Biochemist: The target is Ferredoxin from Gammaproteobacteria, and the binder is a 94-residue minibinder.
Target sequence: MTHHSAEHRSPEMNECIDNCTRCHAICLETISYCLSKGGKHAEPSHIALMSVCADICATSADAMLRGAEVHQYTCGACAEVCRKCADHCASMGEDAEMQRCADICRRCADTCARMAA
Starting binder, our first baseline: SKEEEAKEVFEDLLEKLARLLDKIEKLPPSSEEYAINLEEAEKIYLQAIKAARKYQDEVYKNKNGDYEELRELERFYDDLDDRFFELLDRYRRN

A model of the two together, with the target as the first chain:
């Protein structure tokens, strides 16, 4: 359990953990923003996608931090969900909130894909 | 190297953003100067997203990519991101 500290994880995995942790937080904040904005931002399928993205990011980070040696599966799912979330957020408009969410989701998807490979 | 070039572009934008945020934090949120500088900060922030993407891609392409340096710059970027959105929130409350 204690053998999976940051110093014993690869720099690539530590980057992935950081991205997943931040993506989780930003997805939650962006959901609140989207619900308050309403309209297409509050579309149920959009909110559901961001919700699943937030959950899988937290799960992926947790798996890596615990050293449970199952990250290839959780990161694989995270990569696919985050890529979809990033594309959808980017399509919603030029507002800084949507672009921030798209950015961190893309960052998380890229590093998760590398961890799943 | 392409990684070093992309890093420098990203660093330059982050430094520019940091200077703008330092300035805005000293201004009243209701002032015209706050709004003008916040608009410029948003432009730089959106440019920083693109520069970060380029730098990240170059690190990932490079067999000997420097992930530790990437992480350090991303921490700085994330700190500025948090600061920017706090200042944007203050503006919207006024």
């Amino acid at each position: 359990m204690t053998h999976h500290s940051a110093e014993h994880r690869s720099p690539e995995m530590n980057e992935c953990i950081d991205n997943c942790t931040r993506c989780h937080a930003i997805c939650l904040e962006t959901i609140s923003y989207c619900l308050s904005k309403g309209g297409k931002h509050a579309e149920p399928s959009h909110i559901a996608l961001m919700s699943v993205c937030a959950d899988i990011c937290a799960t992926s980070a947790d798996a890596m931090l615990r050293g449970a040696e199952v990250h290839q599966y959780t990161c694989g799912a995270c990569a696919e969900v985050c890529r979809k979330c990033a594309d959808h957020c980017a399509s919603m408009g030029e507002d800084a909130e949507m672009q921030r969410c798209a950015d961190i989701c893309r960052r998380c998807a890229d590093t998760c894909a590398r961890m799943a490979a | 190297s392409k990684e070093e070039e992309a890093k420098e572009v990203f660093e330059d934008l982050l430094e520019k953003l940091a200077r703008l945020l330092d300035k805005i934090e000293k201004l009243p949120p209701s002032s015209e100067e706050y709004a003008i500088n916040l608009e410029e900060a948003e432009k730089i922030y959106l440019q920083a997203i693109k520069a970060a993407r380029k730098y990240q891609d170059e690190v990932y392409k490079n067999k000997n990519g420097d992930y530790e340096e990437l992480r350090e710059l991303e921490r700085f970027y994330d700190d500025l991101d948090d600061r920017f959105f706090e200042l944007l929130d203050r503006y919207r409350r006024n």
Every structure here is a computed model, and every verdict on binding is a prediction drawn from such a model, not a measurement. Give me a call on Glu42 to Asp, Arg53 to Tyr, Asp78 to Glu and Arg92 to Ala together: keep, cut, or indifferent?

Structural biologist: Cut; predicted binding worsens by a large margin. In the baseline, Glu42 on helix 2 rests against the target's Ala96, and Arg53 packs on Arg106 and pairs with Asp110. On helix 3, Asp78 forms salt bridges with Arg22 and Arg107, and Arg92 forms one with Glu97. The variant has no confident pose, so its new contacts can't be read. Alanine at 92 has no charge to offer Glu97, which may be part of the cost. The baseline stays.

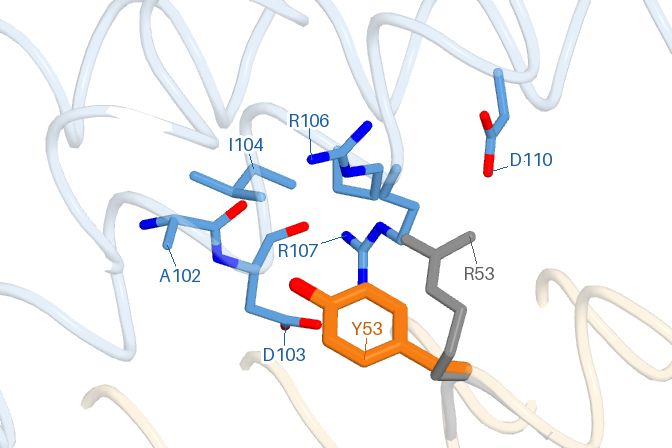
Arg53 to Tyr, with the variant laid onto the earlier design's pose: old side chain gray, new one orange, and target residues including Asp103, Arg106 and Asp110 blue. Dashes in these pictures mark polar contacts in a single prediction; a bond that most other predictions lack is treated as absent in the text.

Biochemist: Should I expect Arg53 to Tyr with Arg92 to Asn to leave binding to the target intact, or change it?

Structural biologist: Change it, much for the worse, by prediction. Tyr53 still packs on Arg106, adds Asp103 and hydrogen-bonds to that residue's backbone, but the salt bridge with Asp110 is gone. Asn92 finds no lasting partner where Arg92 had paired with Glu97. My inference is that neutral asparagine is a poor answer to that glutamate, though the two substitutions can't be separated. The baseline is unchanged.

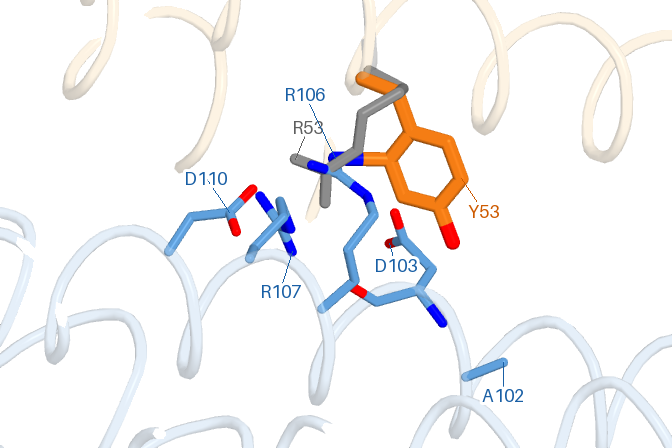
Arg53 to Tyr near the target's Asp103, Arg106 and Asp110.

Biochemist: Sort Leu46 to Thr plus Tyr67 to Met into one of three bins: stronger binder, weaker binder, or no change.

Structural biologist: No change, as predicted. Leu46 on helix 2 packs on the target's Gln99, while Thr46 only grazes Glu94. On helix 3, Tyr67 packs on Pro11, Glu12 and Arg114 and hydrogen-bonds to Arg114; Met67 keeps just a light touch on Arg114. Binder Arg71 gains a salt bridge with Glu15, which may offset some of that loss. The variant isn't carried forward.

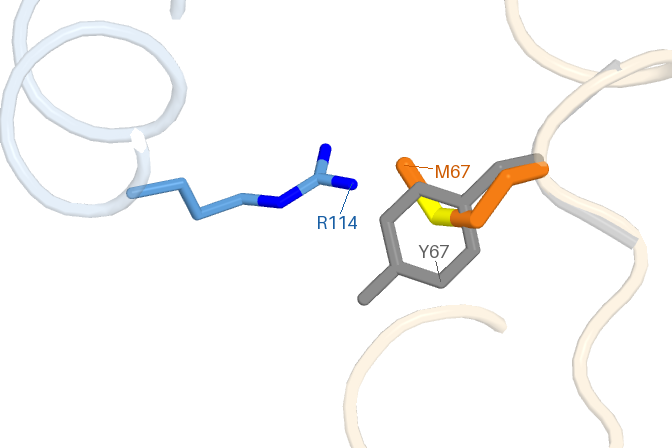
Tyr67 to Met beside the target's Arg114, with the old binder laid onto the new pose.

Biochemist: Does Glu74 to Gln with Arg92 to Leu make this a weaker binder of the target?

Structural biologist: Yes, far weaker in the predictions. Glu74, on helix 3, pairs with Arg107 despite sitting near the like-charged Glu15, and Arg92 pairs with Glu97. Gln74 and Leu92 hold no steady contact. Both replacements are uncharged, so lost charge pairing is a plausible cause, but the binder also docks differently, which blurs the comparison. We keep the baseline.

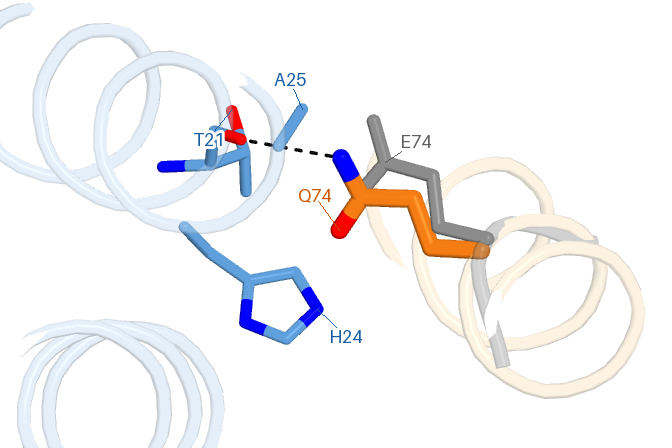
Glu74 to Gln near the target's Thr21, His24 and Ala25, with the old binder laid onto the new pose.

Biochemist: Now four at once: Glu42 to Ile, Tyr67 to Leu, Glu74 to Gln and Tyr77 to Glu. Is predicted binding better after them, or not?

Structural biologist: Not. It's much worse. The baseline has Glu42 on Ala96, Tyr67 against Pro11, Glu12 and Arg114, Glu74 paired with Arg107, and Tyr77 hydrogen-bonded to Asp103. The model can't place the variant with confidence, so nothing replaces those contacts on paper. Glu77 would bring a negative charge towards Asp103, a possible source of repulsion, but no single substitution can be blamed. The baseline holds.

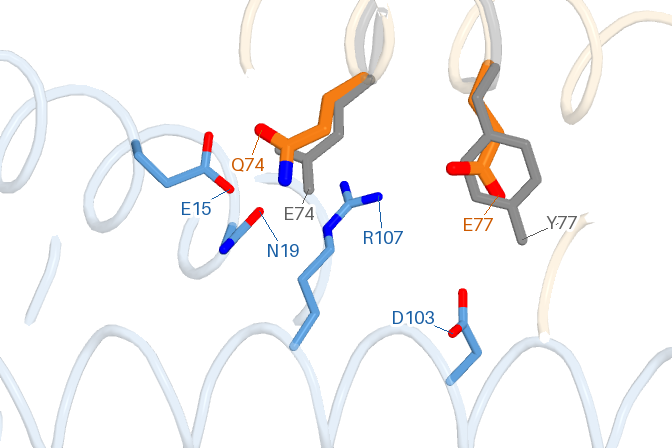
Glu74 to Gln and Tyr77 to Glu near the target's Glu15, Asn19, Asp103 and Arg107, with the variant laid onto the earlier design's pose.

Biochemist: Give me a call on Glu42 to Leu, Glu74 to Leu and Tyr77 to Arg: keep, cut, or indifferent?

Structural biologist: Cut; the predicted loss is large. These are the same three positions, touching Ala96, Arg107 and Asp103 in the baseline, and again the variant's placement is too uncertain to read. Leu74 can't form a salt bridge with Arg107, which may contribute. Arg77 could in principle attract Asp103, so charge alone doesn't account for the result. Nothing is carried forward.

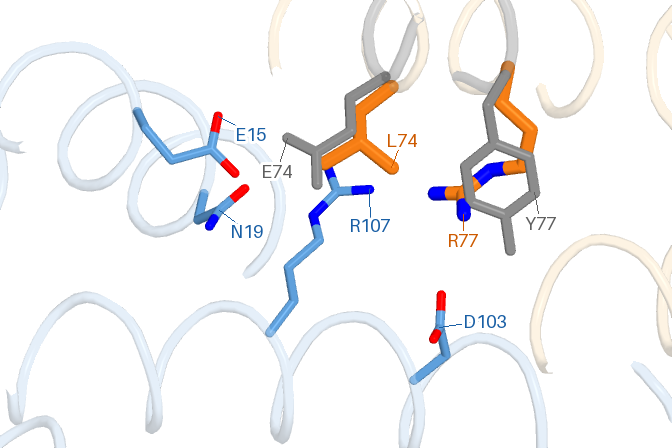
Glu74 to Leu and Tyr77 to Arg near the target's Glu15, Asn19, Asp103 and Arg107, with the variant laid onto the earlier design's pose.

Biochemist: Should I expect Leu46 to Gln and Arg71 to Ile to leave binding intact, or change it?

Structural biologist: Change it, for the worse, and by a lot in the predictions. Leu46 packs on Gln99. Arg71, on helix 3, packs on Asn14 and Glu15 and forms a salt bridge with Asp18. Isoleucine can't keep that bridge, but whether this drives the drop is unclear, since the variant gives no dependable pose. We stay with the baseline.

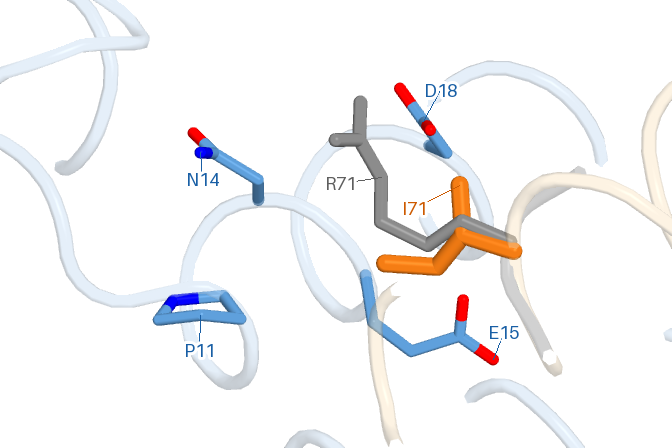
Arg71 to Ile near the target's Pro11, Asn14, Glu15 and Asp18, with the variant laid onto the earlier design's pose.

Biochemist: Sort Glu42 to Ala, Tyr60 to Phe and Leu88 to Ile: stronger binder, weaker binder, or no change?

Structural biologist: Weaker binder, by a wide predicted margin. Tyr60, near the end of helix 2, packs on the target's Asp110, Thr111 and Arg114. Glu42 sits on Ala96, and Leu88 on helix 3 only brushes Glu97. These look like modest substitutions, and with no trustworthy pose for the variant, the contacts don't explain so large a drop. The baseline remains.

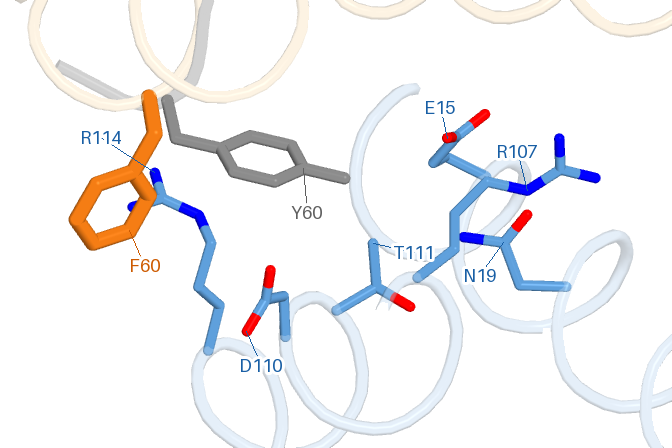
Tyr60 to Phe near the target's Arg107, Asp110, Thr111 and Arg114, with the variant laid onto the earlier design's pose.

Biochemist: Does Glu42 to Lys, with Leu46 to Phe, Tyr60 to Phe and Phe85 to Tyr, make this a weaker binder?

Structural biologist: Yes, much weaker by prediction, and this time the pose is readable. Lys42 only skims Ala96. Phe46 gains ground, packing on Glu94 and Ala96 as well as Gln99. Tyr85 hydrogen-bonds to Glu97 and keeps Arg100, but loses the packing on Ala96 that Phe85 had. Phe60 retains Asp110 alone, without Thr111 or Arg114. That narrower contact at 60 is one possible reason, though four substitutions moved together. They are all dropped.

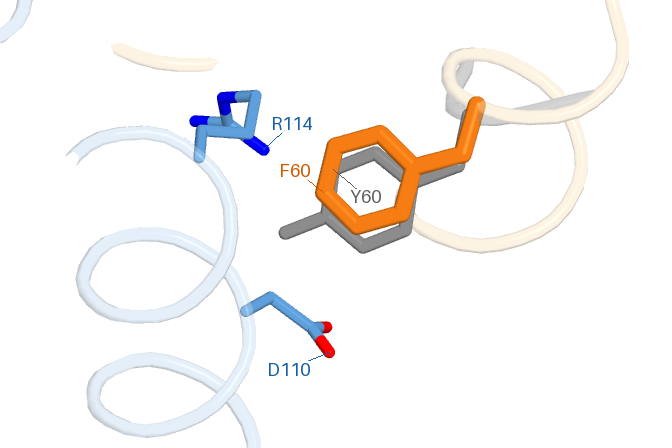
Tyr60 to Phe beside the target's Asp110 and Arg114, with the old binder laid onto the new pose.

Biochemist: Is predicted binding better after Tyr45 to Asp, Asp57 to Tyr and Glu68 to Val, or not?

Structural biologist: Not. It's far worse. On helix 2, Tyr45 lightly touches Ala96 and Arg100, and Asp57 lies near the like-charged Asp110. Glu68, on helix 3, packs on Pro11. Replacing Asp57 should ease repulsion, and Asp45 might even suit Arg100, so the old contacts leave the drop unexplained; the new ones can't be read with confidence. The baseline is kept.

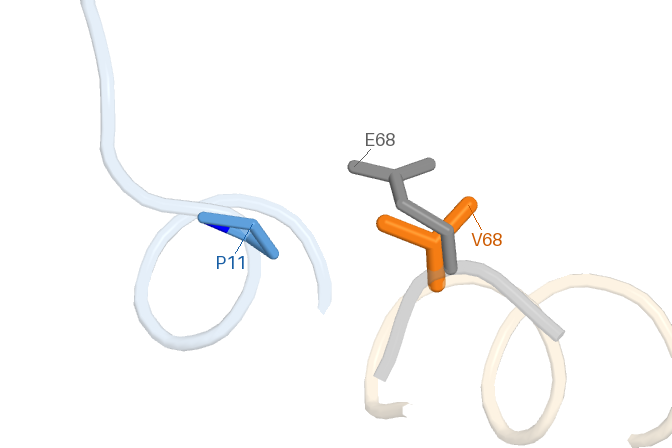
Glu68 to Val beside the target's Pro11, with the variant laid onto the earlier design's pose.

Biochemist: Give me a call on Asp78 to Phe with Arg92 to Lys: keep, cut, or indifferent?

Structural biologist: Keep; predicted binding improves. Asp78 gives up its salt bridges with Arg22 and Arg107 and its backbone hydrogen bond to Arg22. Phe78 packs on both arginines instead, and Lys92 preserves the salt bridge with Glu97. A large aromatic ring may suit the long arginine side chains better than a small acid does. Elsewhere, Tyr45 now packs on Arg100 and Tyr60 hydrogen-bonds to Arg114. This variant becomes the baseline.

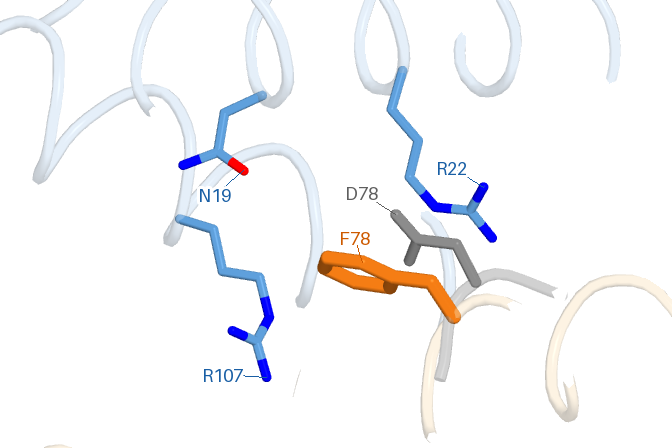
Asp78 to Phe near the target's Asn19, Arg22 and Arg107.

Biochemist: On that new baseline, should I expect Gln56 to Asp, Arg71 to Met and Glu86 to Val to leave binding intact, or change it?

Structural biologist: Change it, strongly for the worse, by prediction. Gln56 on helix 2 had a hydrogen bond to Arg106; Asp56 pairs with Arg114 but crowds the acidic Glu15 and Asp110. Met71 still packs on Glu15, and on Asn14, but loses Arg71's salt bridge with Asp18. Position 86 has no steady contact either way. Binder Asp81 and Asp82 also lose salt bridges, with Arg22 and Arg100 respectively, a possible further cost. The baseline doesn't move.

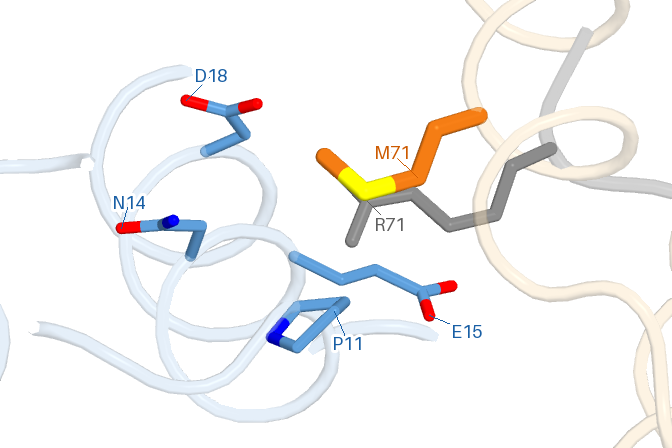
Arg71 to Met near the target's Pro11, Asn14, Glu15 and Asp18.

Biochemist: Sort Arg53 to Phe, Tyr77 to Leu and Phe84 to Ile into a bin: stronger, weaker, or no change?

Structural biologist: Weaker, and by a large predicted margin. Arg53 packs on Arg106 and pairs with Asp110, Tyr77 hydrogen-bonds to Asp103, and Phe84 on helix 3 just meets Ala96. The variant's pose is too uncertain to show what follows. Leucine has no polar group to maintain the bond with Asp103, so that loss may matter. The substitutions are set aside.

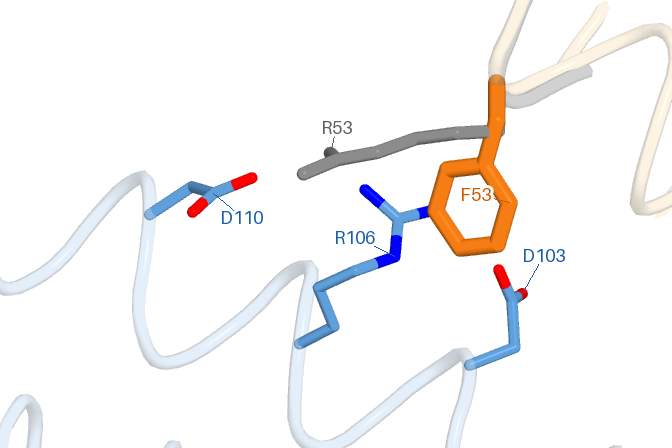
Arg53 to Phe near the target's Asp103, Arg106 and Asp110, with the variant laid onto the earlier design's pose.

Biochemist: Does Glu40 to Lys with Gln56 to Asp make this a weaker binder?

Structural biologist: No, predicted binding is about unchanged. Residue 40, on helix 2, has no steady contact before or after. Gln56 loses its hydrogen bond to Arg106, and Asp56 ends up near the like-charged Glu15. Against that, Arg71 now packs on Pro11 and Phe78 on Ile104, gains that may balance the loss. The baseline stays, with Gln56 in place.

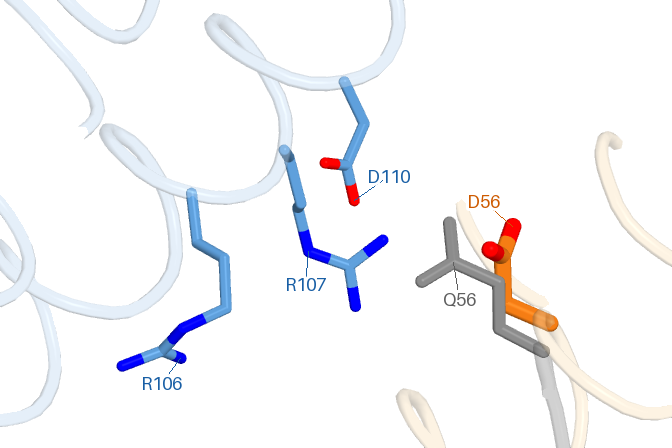
Gln56 to Asp near the target's Arg106, Arg107 and Asp110.

Biochemist: Is predicted binding better after Tyr45 to Leu, Ile49 to Lys and Asp81 to Pro, or not?

Structural biologist: Not. It's much worse. Tyr45 packs on Ala96 and Arg100, Ile49 on Gln99 and Asp103, and Asp81 forms salt bridges with Arg22 and Arg100. No reliable pose survives. Proline tends to disrupt helices, and 81 lies within helix 3, so that is a reasonable suspect, though not an isolated one. The baseline is retained.

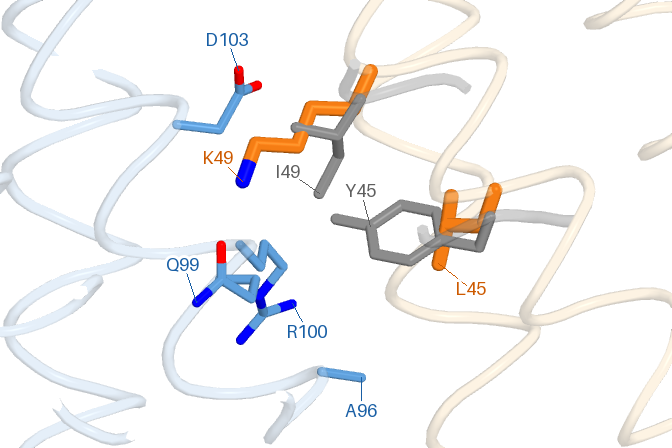
Tyr45 to Leu and Ile49 to Lys near the target's Ala96, Gln99, Arg100 and Asp103.

Biochemist: Give me a call on Phe10 to Tyr, Arg53 to Lys, Tyr67 to Arg and Arg93 to Ala: keep, cut, or indifferent?

Structural biologist: Keep; predicted binding improves. Tyr10, on helix 1, lightly touches Arg107, where Phe10 reached nothing. Lys53 still packs on Arg106 but drops the salt bridge with Asp110. Positions 67 and 93 have no steady contact before or after. Around them, Glu42 hydrogen-bonds to the backbone of Ala96, Gln56 bonds to Asp110, and Tyr77 packs on Arg107. Those gains may outweigh the lost bridges, including one from Asp81 to Arg22. All four substitutions enter the baseline.

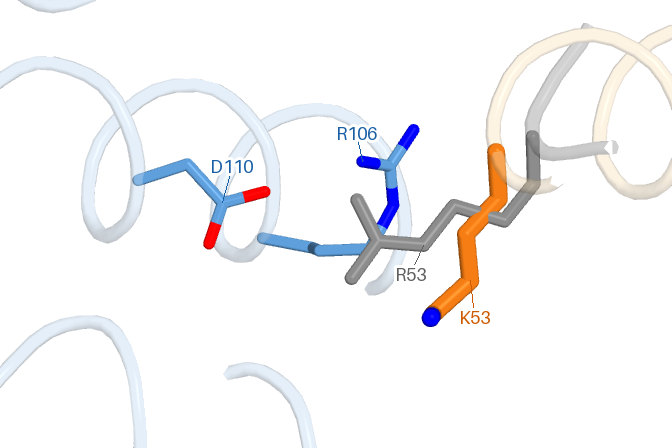
Arg53 to Lys beside the target's Arg106 and Asp110.

Biochemist: Should I expect Tyr10 back to Phe, with Tyr60 to Arg, to leave binding intact, or change it?

Structural biologist: Change it, for the worse, by prediction. Phe10 loses the touch on Arg107. Tyr60 had packed on Arg114; Arg60 instead places one positive charge near another, and that repulsion is a likely contributor. The hydrogen bonds from Glu42 and Gln56 disappear too, while Asp81 regains its salt bridge with Arg22. The baseline keeps both tyrosines.

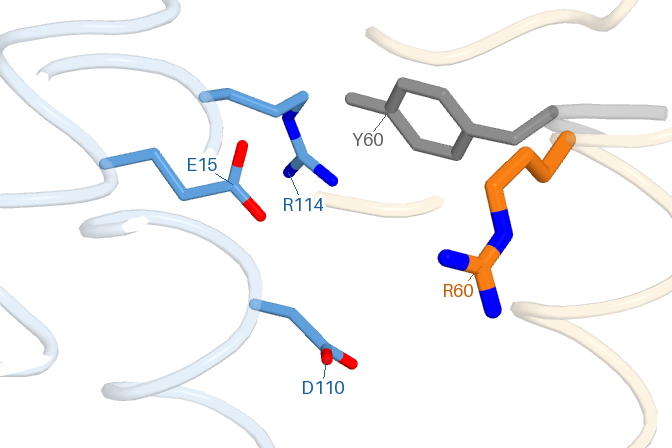
Tyr60 to Arg near the target's Glu15, Asp110 and Arg114.

Biochemist: Sort Gln56 to Asp, Leu70 to Ala and Arg71 to Met: stronger binder, weaker binder, or no change?

Structural biologist: Stronger binder, as predicted. Asp56 now forms salt bridges with Arg106 and Arg107, replacing Gln56's hydrogen bond to Asp110. Met71 keeps the packing on Pro11, Glu12 and Glu15 but not Arg71's salt bridges with the two glutamates. Residue 70, on helix 3, has no steady contact either way. An acid facing two arginines is the clearest candidate for the gain, though it wasn't tested alone here. Tyr10 also hydrogen-bonds to Arg107. This is the new baseline.

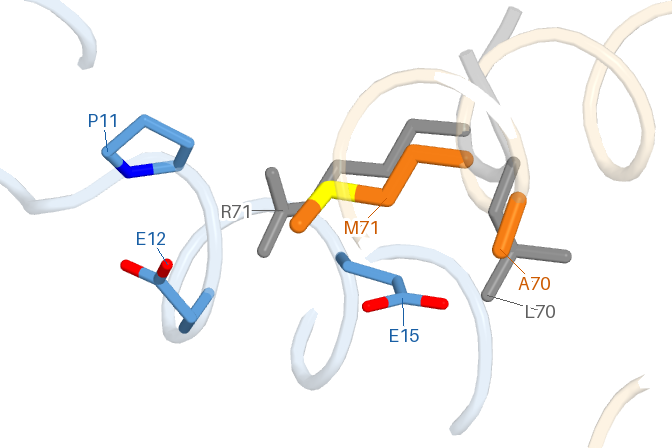
Leu70 to Ala and Arg71 to Met near the target's Pro11, Glu12 and Glu15.

Biochemist: Does Ala52 to Gly with Glu74 to Asn make it a weaker binder?

Structural biologist: No, predicted binding is essentially unchanged. Ala52, on helix 2, grazes Arg106 and Arg107; Gly52 grazes only Arg106. Glu74 pairs with Arg107, hydrogen-bonds to Asn19 and packs on the like-charged Glu15. Asn74 keeps just a hydrogen bond to Arg107. Relief from the repulsion at Glu15 may compensate for the lost contacts. The substitutions aren't adopted.

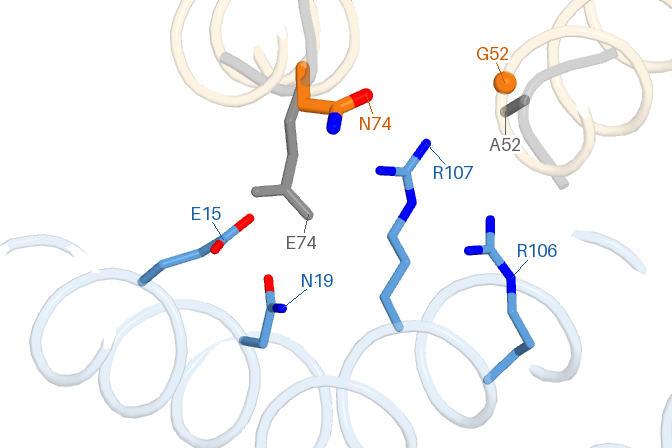
Ala52 to Gly and Glu74 to Asn near the target's Glu15, Asn19, Arg106 and Arg107.

Biochemist: Which design finishes best?

Structural biologist: The baseline that already carried Asp56, Ala70 and Met71. It is predicted to bind far better than the starting design, and its modelled interface is confident.
Final binder sequence: SKEEEAKEVYEDLLEKLARLLDKIEKLPPSSEEYAINLEEAEKIYLQAIKAAKKYDDEVYKNKNGDREEAMELERFYFDLDDRFFELLDRYKAN

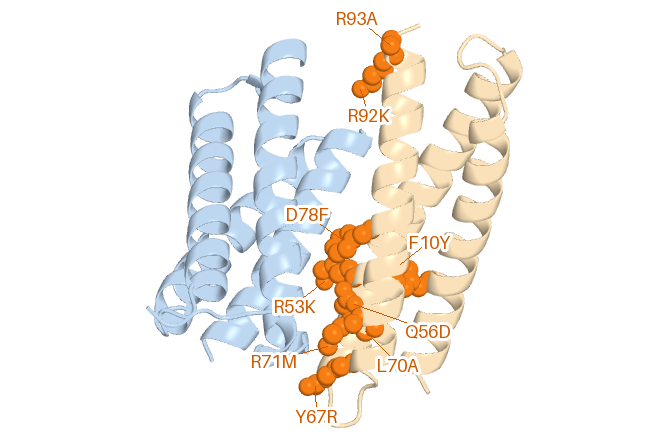
The whole final complex, with the target pale blue, the binder pale orange, and the side chains that differ from the start as orange spheres.

Biochemist: So what does this target want from a binder?

Structural biologist: The predictions favor matching its charges and covering its arginines. On helix 2, Tyr45, Leu46 and Ile49 lay aromatic or greasy side chains over Ala96, Gln99, Arg100 and Asp103, though 46 seems to tolerate threonine. Position 53 does well with lysine on Arg106; tyrosine and phenylalanine appeared only in variants that fell. Aspartate at 56 looks useful when it faces Arg106 and Arg107, but its results varied with its companions. Tyr60 is worth keeping against Arg114.

On helix 3, the predictions favor tyrosine at 77, by Asp103, and a large aromatic at 78, across Arg22 and Arg107. Acids at 81 and 82 answer Arg100 and Arg22, and Phe85 covers Ala96, Glu97 and Arg100. Position 92 wants a positive charge for Glu97: lysine kept that pair, while every variant with a neutral residue there dropped sharply. Position 74 accepts asparagine, and methionine at 71 can work in the right company.

What to avoid is a positive charge at 60, near Arg114, and probably proline within helix 3. Glu42 is also best left alone, since every variant that changed it fell far, though never with that substitution by itself. Most of these trials combined substitutions, so single changes at 42, 56 and 77 would teach the most next.